An antibody Fv against a BON domain-containing protein

A glutamate surrounded by arginines and a lysine stands out on one helix of the target, a BON domain-containing protein from a Gammaproteobacteria bacterium. The binder is an antibody Fv, and its VH and VL chains are each numbered sequentially. Every structure and every change in binding described here comes from computation, not from measurement.

Target sequence: MVGSEGRTIGEYTDDRGIHTIVKVRLIKEASILARRINVDVHKGVVTLYGRVRSESERRRAKELVVTVKGVTTVEDRLLVRP

Starting design: VH: QVQLTESGPGLVAPSQSLSITCTVSGFSEPFELDHWVRQPPGKGLEWLVVINSDDDENYNSALKSRLSISKDNSKSQVFLKMNSLQTDDTAMYYCARDFGMEYWGQGTTLTVSS VL: DIELTQSPATLSVTPGDSVSLSCRASQSVSDFLHWYQQKSHESPRLLIKYASEPVSGIPSRFSGSGSGTDFTLSINSVETEDFGMYFCQQALRGPWTFGGGTKLEIK

Predicted starting complex, target first:
Amino acid sequence: MVGSEGRTIGEYTDDRGIHTIVKVRLIKEASILARRINVDVHKGVVTLYGRVRSESERRRAKELVVTVKGVTTVEDRLLVRP
Amino acid sequence: QVQLTESGPGLVAPSQSLSITCTVSGFSEPFELDHWVRQPPGKGLEWLVVINSDDDENYNSALKSRLSISKDNSKSQVFLKMNSLQTDDTAMYYCARDFGMEYWGQGTTLTVSS
Amino acid sequence: DIELTQSPATLSVTPGDSVSLSCRASQSVSDFLHWYQQKSHESPRLLIKYASEPVSGIPSRFSGSGSGTDFTLSINSVETEDFGMYFCQQALRGPWTFGGGTKLEIK
Repeated sequence: MVGSEGRTIGEYTDDRGIHTIVKVRLIKEASILARRINVDVHKGVVTLYGRVRSESERRRAKELVVTVKGVTTVEDRLLVRP
Repeated sequence: QVQLTESGPGLVAPSQSLSITCTVSGFSEPFELDHWVRQPPGKGLEWLVVINSDDDENYNSALKSRLSISKDNSKSQVFLKMNSLQTDDTAMYYCARDFGMEYWGQGTTLTVSS
Repeated sequence: DIELTQSPATLSVTPGDSVSLSCRASQSVSDFLHWYQQKSHESPRLLIKYASEPVSGIPSRFSGSGSGTDFTLSINSVETEDFGMYFCQQALRGPWTFGGGTKLEIK
């Protein structure tokens, strides 16, 4: 019988893997103050919230996330606070 | 500051393989995207493939079985390979860099003809 | 794959006219929509990123709007150097896709 959710054990690990990759990319990026950005991942949907210092920082954070394997969409809830 | 230059064979016969090189110079970001895009004569732009700094690859769905991308970071080069060429693969081939494709090469023409 | 439909295929205008070019996505791309200009015998040039953000150095007569599935590139008071092809491109989800283009030509 097919499983009720259609998910494998790897699907949950994928969200944790996505979260880790996103955090690492944000931390490595010189133009981003990663400690002010919070990341949630649920079924490939990444939500970014917290504060960024500029629109350029907001855009860069979204760019780094949307290219992560397994991400289906990015929910941008960042606030620009110079 | 970033400059991209494509180089390739120019003319190839049908059923053979394309191999073209993009050489990148100038400033590097810690995380970058490198794309290949083509344009048949008189037609629109067709995105082919991207490779990112983590070596993840994403391909045009219709062409995936014939395409591969790779890079040599020590030489700042990105490579496109396309197998089983047909005459309708005749196009200008561009490499481009960044998330919005802000940096483009001048392109290299591929003609597939017997 | 996310399809982008650009309309009209051709716009014939006189310099000084204002125009709007449409790009419609088959599913939401949020604001991950970019606009390019391509003049004859040239590489594409990025004009507008993220639907509405002009690239540094582009003329102020170019502006973009929209979100989700419907996007517009506006050119206020077209100049002779603006004639050429215009492409939209989505970058939310791979495979990335371009629209078919709109040709802006002199009437």

That glutamate is Glu63, and its basic neighbors are Arg58, Arg59, Arg60 and Lys62. The helix continues through Leu64 and Val66 into a loop bearing Thr67, Val68 and Lys69, while another helix contributes Arg25. Initially VL faces Arg59, Lys62 and Glu63, and VH covers Arg25, Leu64 and Thr67. Below, binder residues carry VH or VL, and unlabeled residues belong to the target. Each round is compared with the template, the best design so far.

The first substitution is VH Asp98Tyr, in CDR-H3, where the aspartate has no stable contact with the target. Predicted binding is essentially unchanged, and the template stays. The tyrosine finds no partner either, and VH Phe31 lets go of Arg25 at no evident cost.

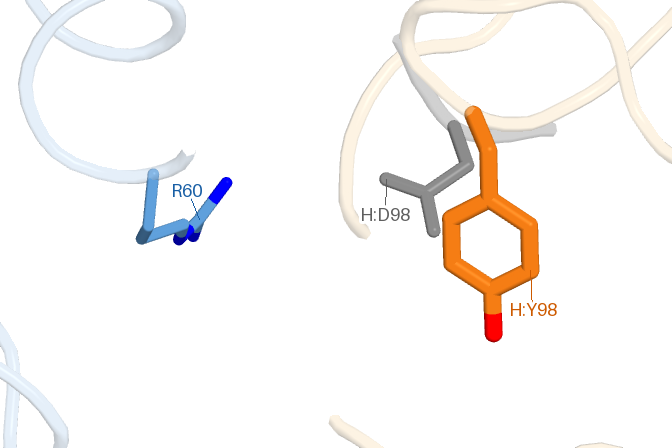
VH Asp98Tyr near Arg60, with the old side chain in gray, the new one in orange and target residues in blue. Here and below, any dashes link polar atoms that lie close in one sampled model; a bond that most other predictions lack is treated as absent in the text.

VL Gly94Ile puts a branched hydrocarbon side chain on a CDR-L3 position that makes no lasting contact. Predicted affinity increases greatly, and this design becomes the template. The isoleucine only grazes Val66, but the Fv shifts. Hydrogen bonds form from VH Ser53 to Arg25, VH Asn58 to the Thr67 backbone and VL Ser30 to Lys62, while VH Phe31 leaves Arg25 and Leu64 and VH Asp56 loses its salt bridge to Arg25. The gain probably reflects this reseating, perhaps helped by a less flexible loop.

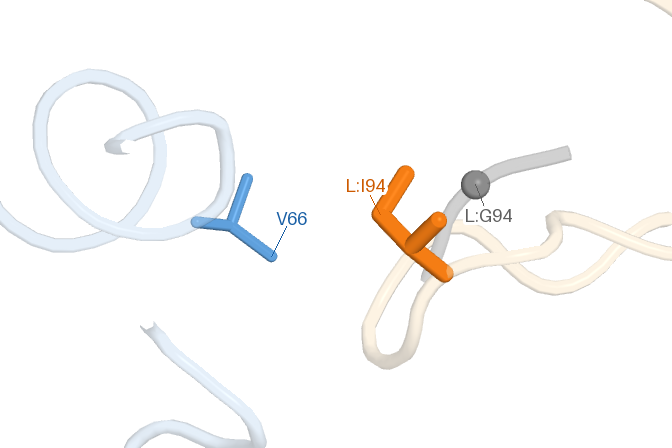
VL Gly94Ile beside Val66.

VL Tyr50Asn shortens a CDR-L2 residue that lies against Arg59 and Glu63 and hydrogen bonds to the latter. The variant is a poorer predicted binder. Asparagine still meets Arg59 but loses Glu63 entirely, suggesting that it takes tyrosine's length to cover the arginine and deliver a hydrogen bond to the glutamate.

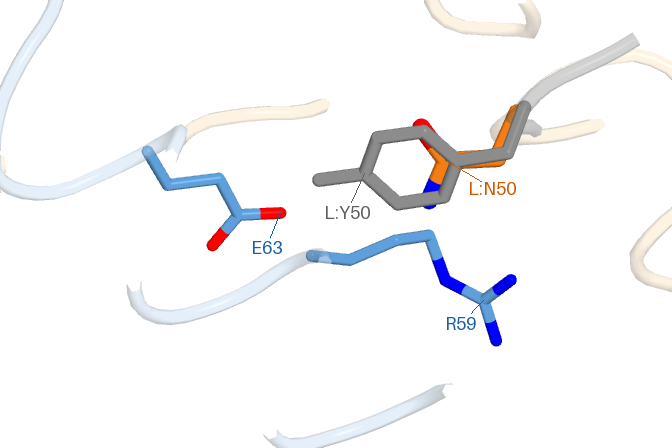
VL Tyr50Asn with Arg59 and Glu63.

VH Asp54Gln/Phe99Tyr alters a CDR-H2 aspartate salt-bridged to Arg25 and a CDR-H3 ring resting on Glu63 and Val66. Predicted binding is weaker. The glutamine lies against Arg25, whose salt bridge passes to VH Asp56. The tyrosine stays on Glu63 and hydrogen bonds to its backbone, but leaves Val66. Elsewhere VH Glu32 comes near the like-charged Glu29. Neither substitution can be singled out as the cause.

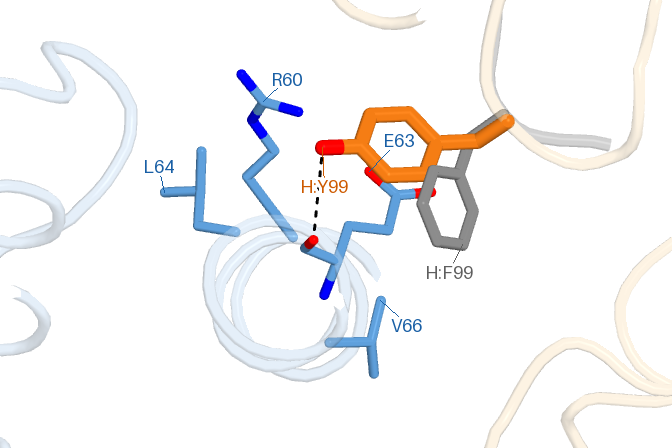
VH Phe99Tyr among Arg60, Glu63, Leu64 and Val66.

VL Asp31Leu replaces a CDR-L1 carboxylate that pairs with both Arg59 and Lys62. Predicted affinity decreases sharply, and the Fv has no reliably modelled position on the target. Leucine is close to aspartate in shape, so the likely problem is the missing negative charge beside two basic side chains.

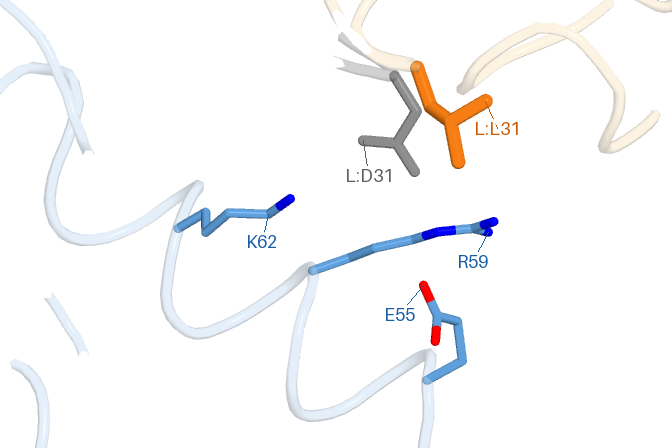
VL Asp31Leu with Glu55, Arg59 and Lys62.

Next comes VH Asp56Val with VL Tyr50Val. The CDR-H2 aspartate brushes Thr67, Val68 and Lys69, and the tyrosine holds Arg59 and Glu63. The pair is computed to be unfavorable. The Fv docks differently, with VH Val56 on Arg16 and His19 and VL Val50 on Lys28. Losing the tyrosine may be enough to unsettle the original pose, although both changes could contribute.

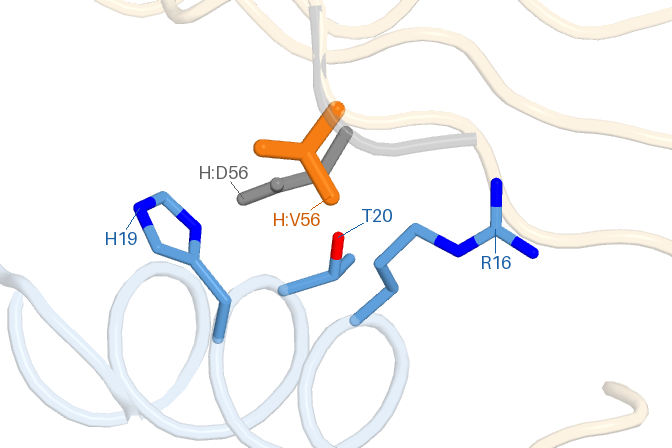
VH Asp56Val near Arg16, His19 and Thr20, with the old binder laid onto the new pose.

VL Asp31Trp/Arg93Asn changes the aspartate bridging Arg59 and Lys62, along with a CDR-L3 arginine in light contact with Thr72 and Thr73. This is a much poorer predicted binder, with no dependable pose. The result echoes VL Asp31Leu and again points toward the lost carboxylate, but the effect of the asparagine cannot be separated.

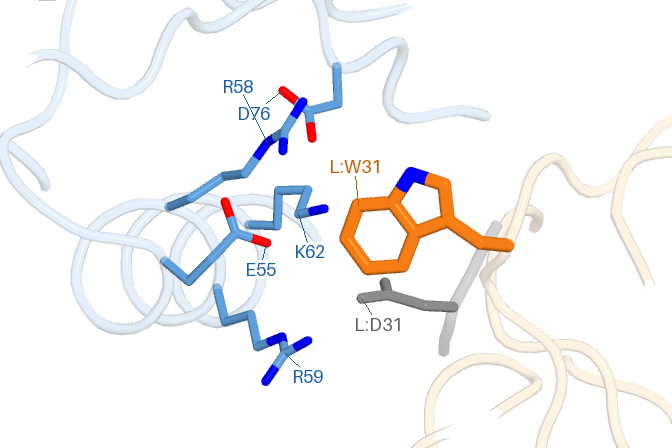
VL Asp31Trp with Glu55, Arg58, Arg59, Lys62 and Asp76.

In CDR-H1, VH Glu32His exchanges an acid that just reaches Arg60 and Leu64. Predicted affinity decreases. Histidine makes no persistent contact, and VH Ser53 loses its hydrogen bond to Arg25, although VH Phe31 returns to Arg25 and Leu64. A negative charge may be useful near these arginines even without a direct salt bridge.

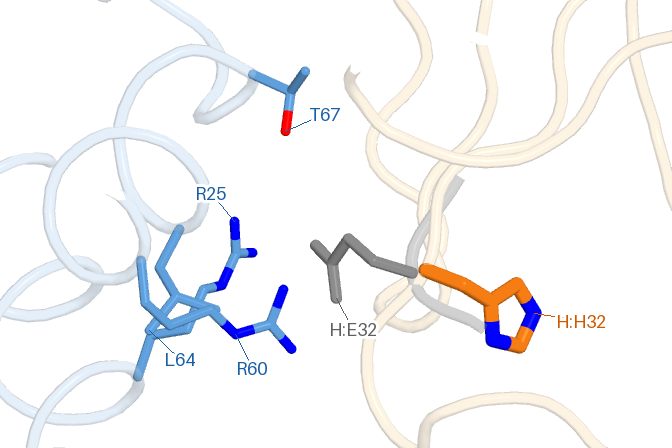
VH Glu32His with Arg25, Arg60, Leu64 and Thr67.

VH Asn52Val/Ser53Asp replaces two hydrogen-bonding residues of CDR-H2, the asparagine partnered with Thr67 and the serine with Arg25. Predicted binding is far weaker. Valine lies against Arg25, the new aspartate engages nothing, and a restored salt bridge from VH Asp56 to Arg25 does not compensate. The two lost hydrogen bonds are a plausible cause, in unknown proportions.

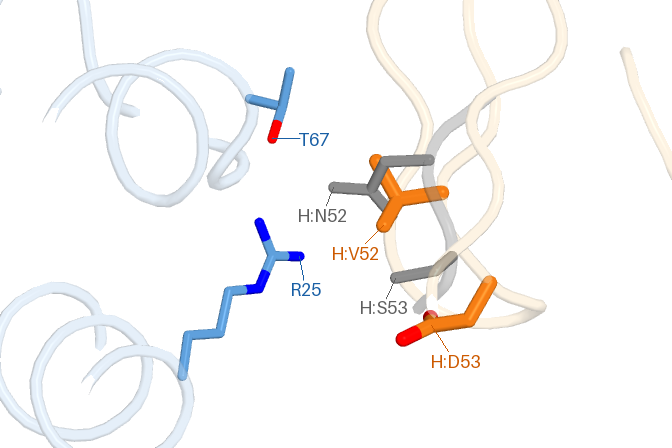
VH Asn52Val/Ser53Asp with Arg25 and Thr67.

VL Leu92Glu introduces a charge in CDR-L3, where leucine skims Val66, Thr73 and Val74. Predicted binding is stronger, and the substitution joins the template. The glutamate forms a salt bridge with Lys62, and VH Asn58 settles against Thr67, though VH Ser53 releases Arg25. A marginal hydrophobic contact has been traded for a charge pair, which probably suits this basic helix better.

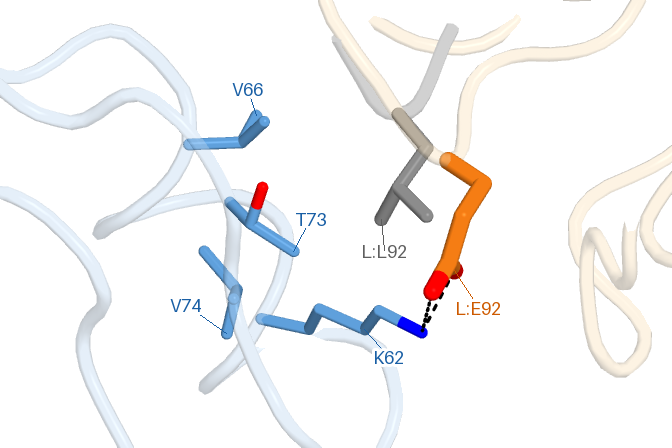
VL Leu92Glu with Lys62, Val66, Thr73 and Val74.

VH Phe99Leu with VL Tyr50Ala exchanges two aromatic rings. The phenylalanine sits on Glu63 and Val66, while the tyrosine covers Arg59 and hydrogen bonds to Glu63. The combination is computed to be highly unfavorable. Leucine touches Arg60 and Glu63, alanine reaches only Arg59, and VL Ser30 loses its hydrogen bond to Lys62. Despite some new VH contacts, the smaller side chains probably fit less well around Glu63.

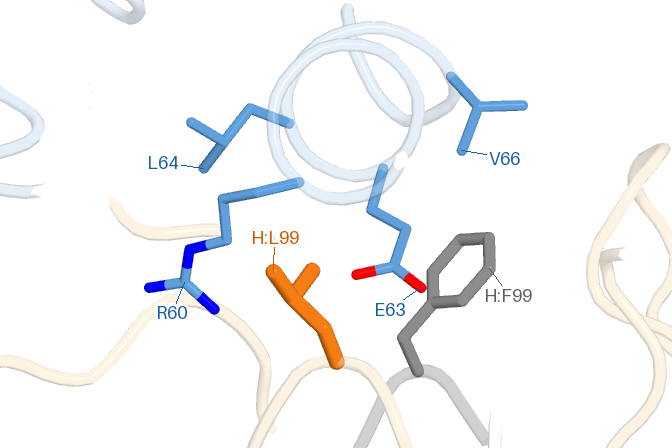
VH Phe99Leu with Arg60, Glu63, Leu64 and Val66.

VH Phe31Trp/Gly100Thr enlarges one residue in CDR-H1 and one in CDR-H3, neither in steady contact with the template's target site. The result is a better predicted binder, and both substitutions are carried forward. Neither new side chain holds the target. Instead, VH Asn52 packs against Thr67, VH Asp56 against Lys69 and VL Phe32 against Glu63, while VH Asn58 loosens on Thr67 and VH Phe99 leaves Val66. The benefit seems indirect, perhaps through loop shape, and cannot be assigned to either substitution.

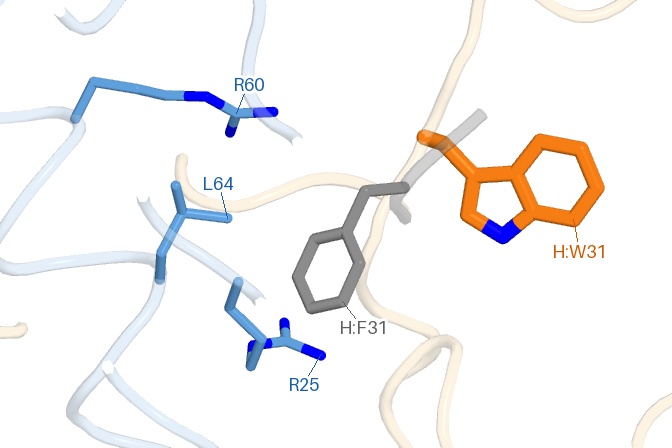
VH Phe31Trp near Arg25, Arg60 and Leu64.

VH Phe99Leu now appears alone, at a ring that in this template lies on Arg60 and Glu63. Predicted affinity decreases steeply, and no convincing pose emerges. Hydrophobicity by itself is evidently insufficient, and the broad, flat ring probably fits over these long side chains in a way leucine cannot. This substitution may also account for much of the earlier loss alongside VL Tyr50Ala.

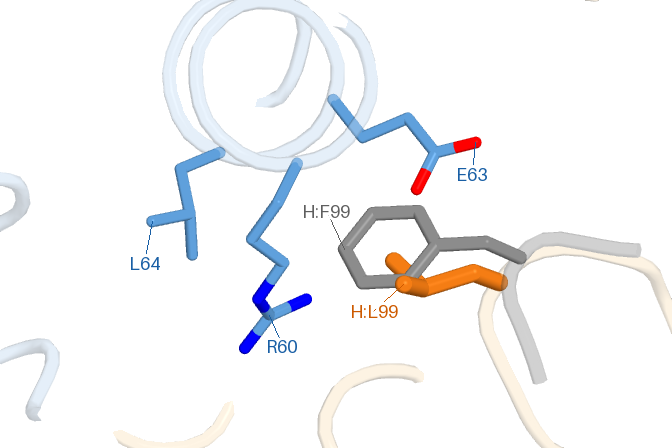
VH Phe99Leu with Arg60, Glu63 and Leu64.

In VL Asp31Pro/Tyr50Glu, the aspartate being replaced now pairs with Arg58 and Arg59, close to the like-charged Glu55, and the tyrosine still grips Arg59 and Glu63. Predicted binding is much weaker. The Fv adopts another pose, in which neither new residue keeps a contact. Both positions have been sensitive on their own, and a glutamate at VL 50 might also be repelled by Glu63 in the original arrangement.

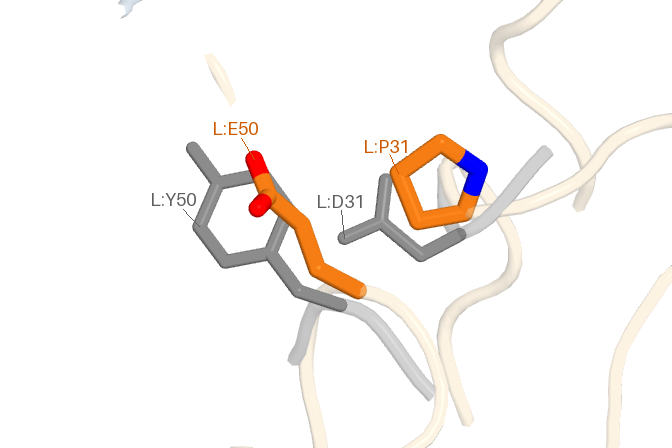
VL Asp31Pro/Tyr50Glu, with the old binder laid onto the new pose and no target residue close enough to draw.

VH Asp56Ala with VL Glu53Trp swaps out two acids. The aspartate now lies along Val68 and Lys69 and hydrogen bonds to the Lys69 backbone, and the CDR-L2 glutamate forms a salt bridge with Arg59. This variant is a poorer predicted binder. The pose shifts, leaving alanine only glancing contacts with Arg25 and Thr67 and tryptophan without a partner. A salt bridge that VH Glu32 makes with Arg25 in the template also breaks. Either acid, or both, could matter.

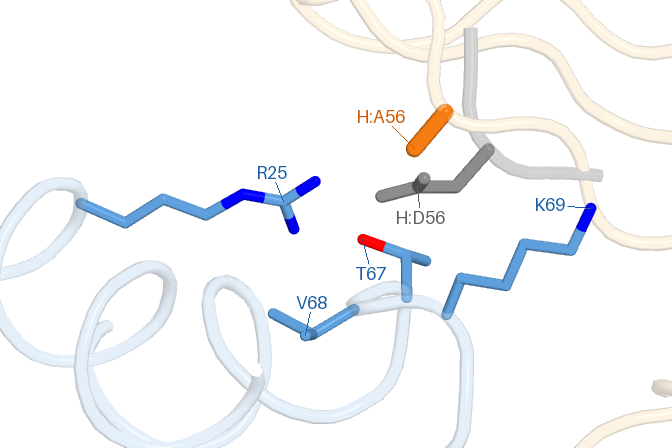
VH Asp56Ala with Arg25, Thr67, Val68 and Lys69.

VH Asn52Ala replaces the amide that both hydrogen bonds to Thr67 and presses against it. The substitution is computed to be strongly unfavorable. Alanine merely brushes Arg25, and the effects spread: VH Asp56 turns from Val68 to Arg25, VH Glu32 loses Arg25, and VL Ser30 loses Lys62. Taken with the earlier valine variant, this suggests that the bond to Thr67 helps position the whole Fv.

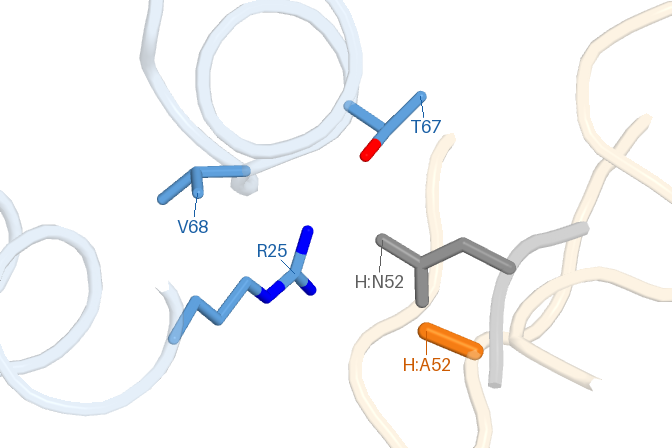
VH Asn52Ala with Arg25, Thr67 and Val68.

VL Ile94Met offers a longer, unbranched side chain where isoleucine now nestles against Val66 and Thr67. Predicted affinity is about the same, so isoleucine remains. Methionine keeps Thr67 and gives up Val66. The position seems to benefit from hydrophobic bulk without demanding one exact shape.

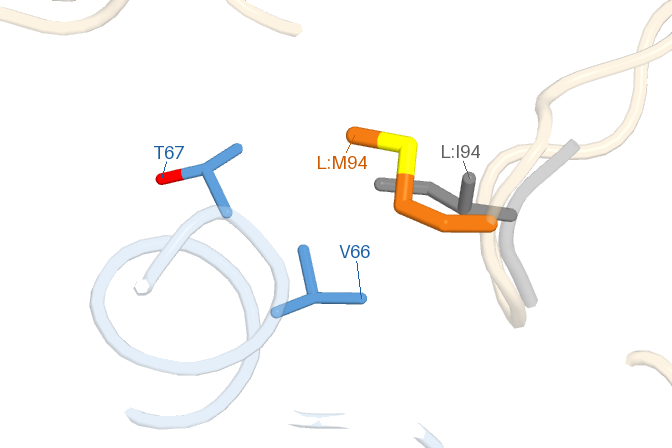
VL Ile94Met with Val66 and Thr67.

VH Asp54Ile puts a hydrocarbon in place of the aspartate paired with Arg25. Predicted binding hardly changes, and the template is retained. Isoleucine lies against the arginine, VH Ser53 hydrogen bonds to it, and VH Asn52 gains a bond to the Thr67 backbone, while VL Ser30 loses Lys62. This salt bridge appears replaceable, which hints that the tyrosine may have been the costlier half of VH Asp54Gln/Phe99Tyr.

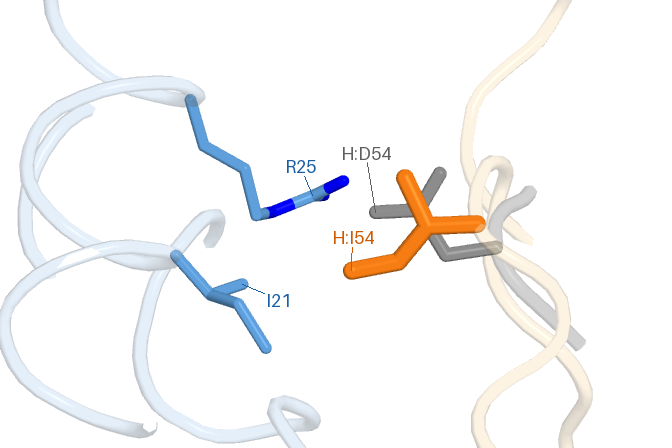
VH Asp54Ile with Ile21 and Arg25.

The best design overall carries VH Phe31Trp/Gly100Thr and VL Leu92Glu/Gly94Ile. It is a far better predicted binder than the starting Fv, and its interface is modelled with confidence.

Final design: VH: QVQLTESGPGLVAPSQSLSITCTVSGFSEPWELDHWVRQPPGKGLEWLVVINSDDDENYNSALKSRLSISKDNSKSQVFLKMNSLQTDDTAMYYCARDFTMEYWGQGTTLTVSS VL: DIELTQSPATLSVTPGDSVSLSCRASQSVSDFLHWYQQKSHESPRLLIKYASEPVSGIPSRFSGSGSGTDFTLSINSVETEDFGMYFCQQAERIPWTFGGGTKLEIK

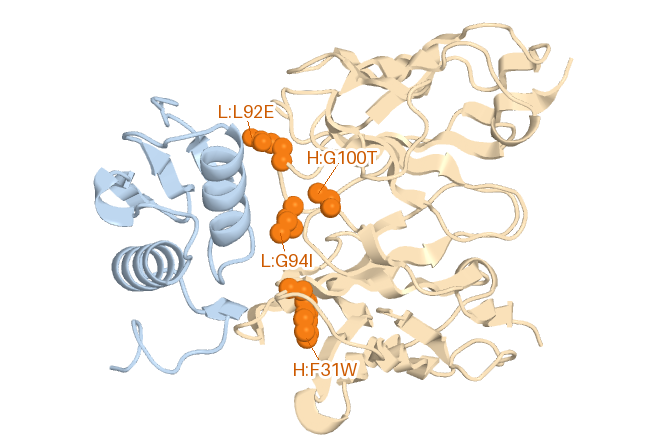
The whole final complex, with the target in pale blue, the binder in pale orange and side chains that differ from the start as orange spheres.

Against this target, the predictions favor acids facing the basic helix and aromatic rings around Glu63. Aspartate at VL 31 meets Arg58 and Arg59, and glutamate at VL 92 meets Lys62. Tyrosine at VL 50 covers Arg59 and hydrogen bonds to Glu63, while phenylalanine at VH 99 lies over Arg60 and Glu63. At Thr67, they favor the hydrogen-bonding asparagine at VH 52 together with a sizable hydrophobic residue, isoleucine or methionine, at VL 94.

Glutamate at VH 32 is preferred over histidine near Arg25. The evidence for the acids at VH 56 and VL 53, and for VH Trp31 and VH Thr100, comes only from paired substitutions, whereas VH 54 and VH 98 each tolerate an uncharged replacement. The changes to avoid, by these predictions, are removing the charge at VL 31, shrinking either ring beside Glu63, giving VH 52 a nonpolar side chain and leaving VL 94 as glycine.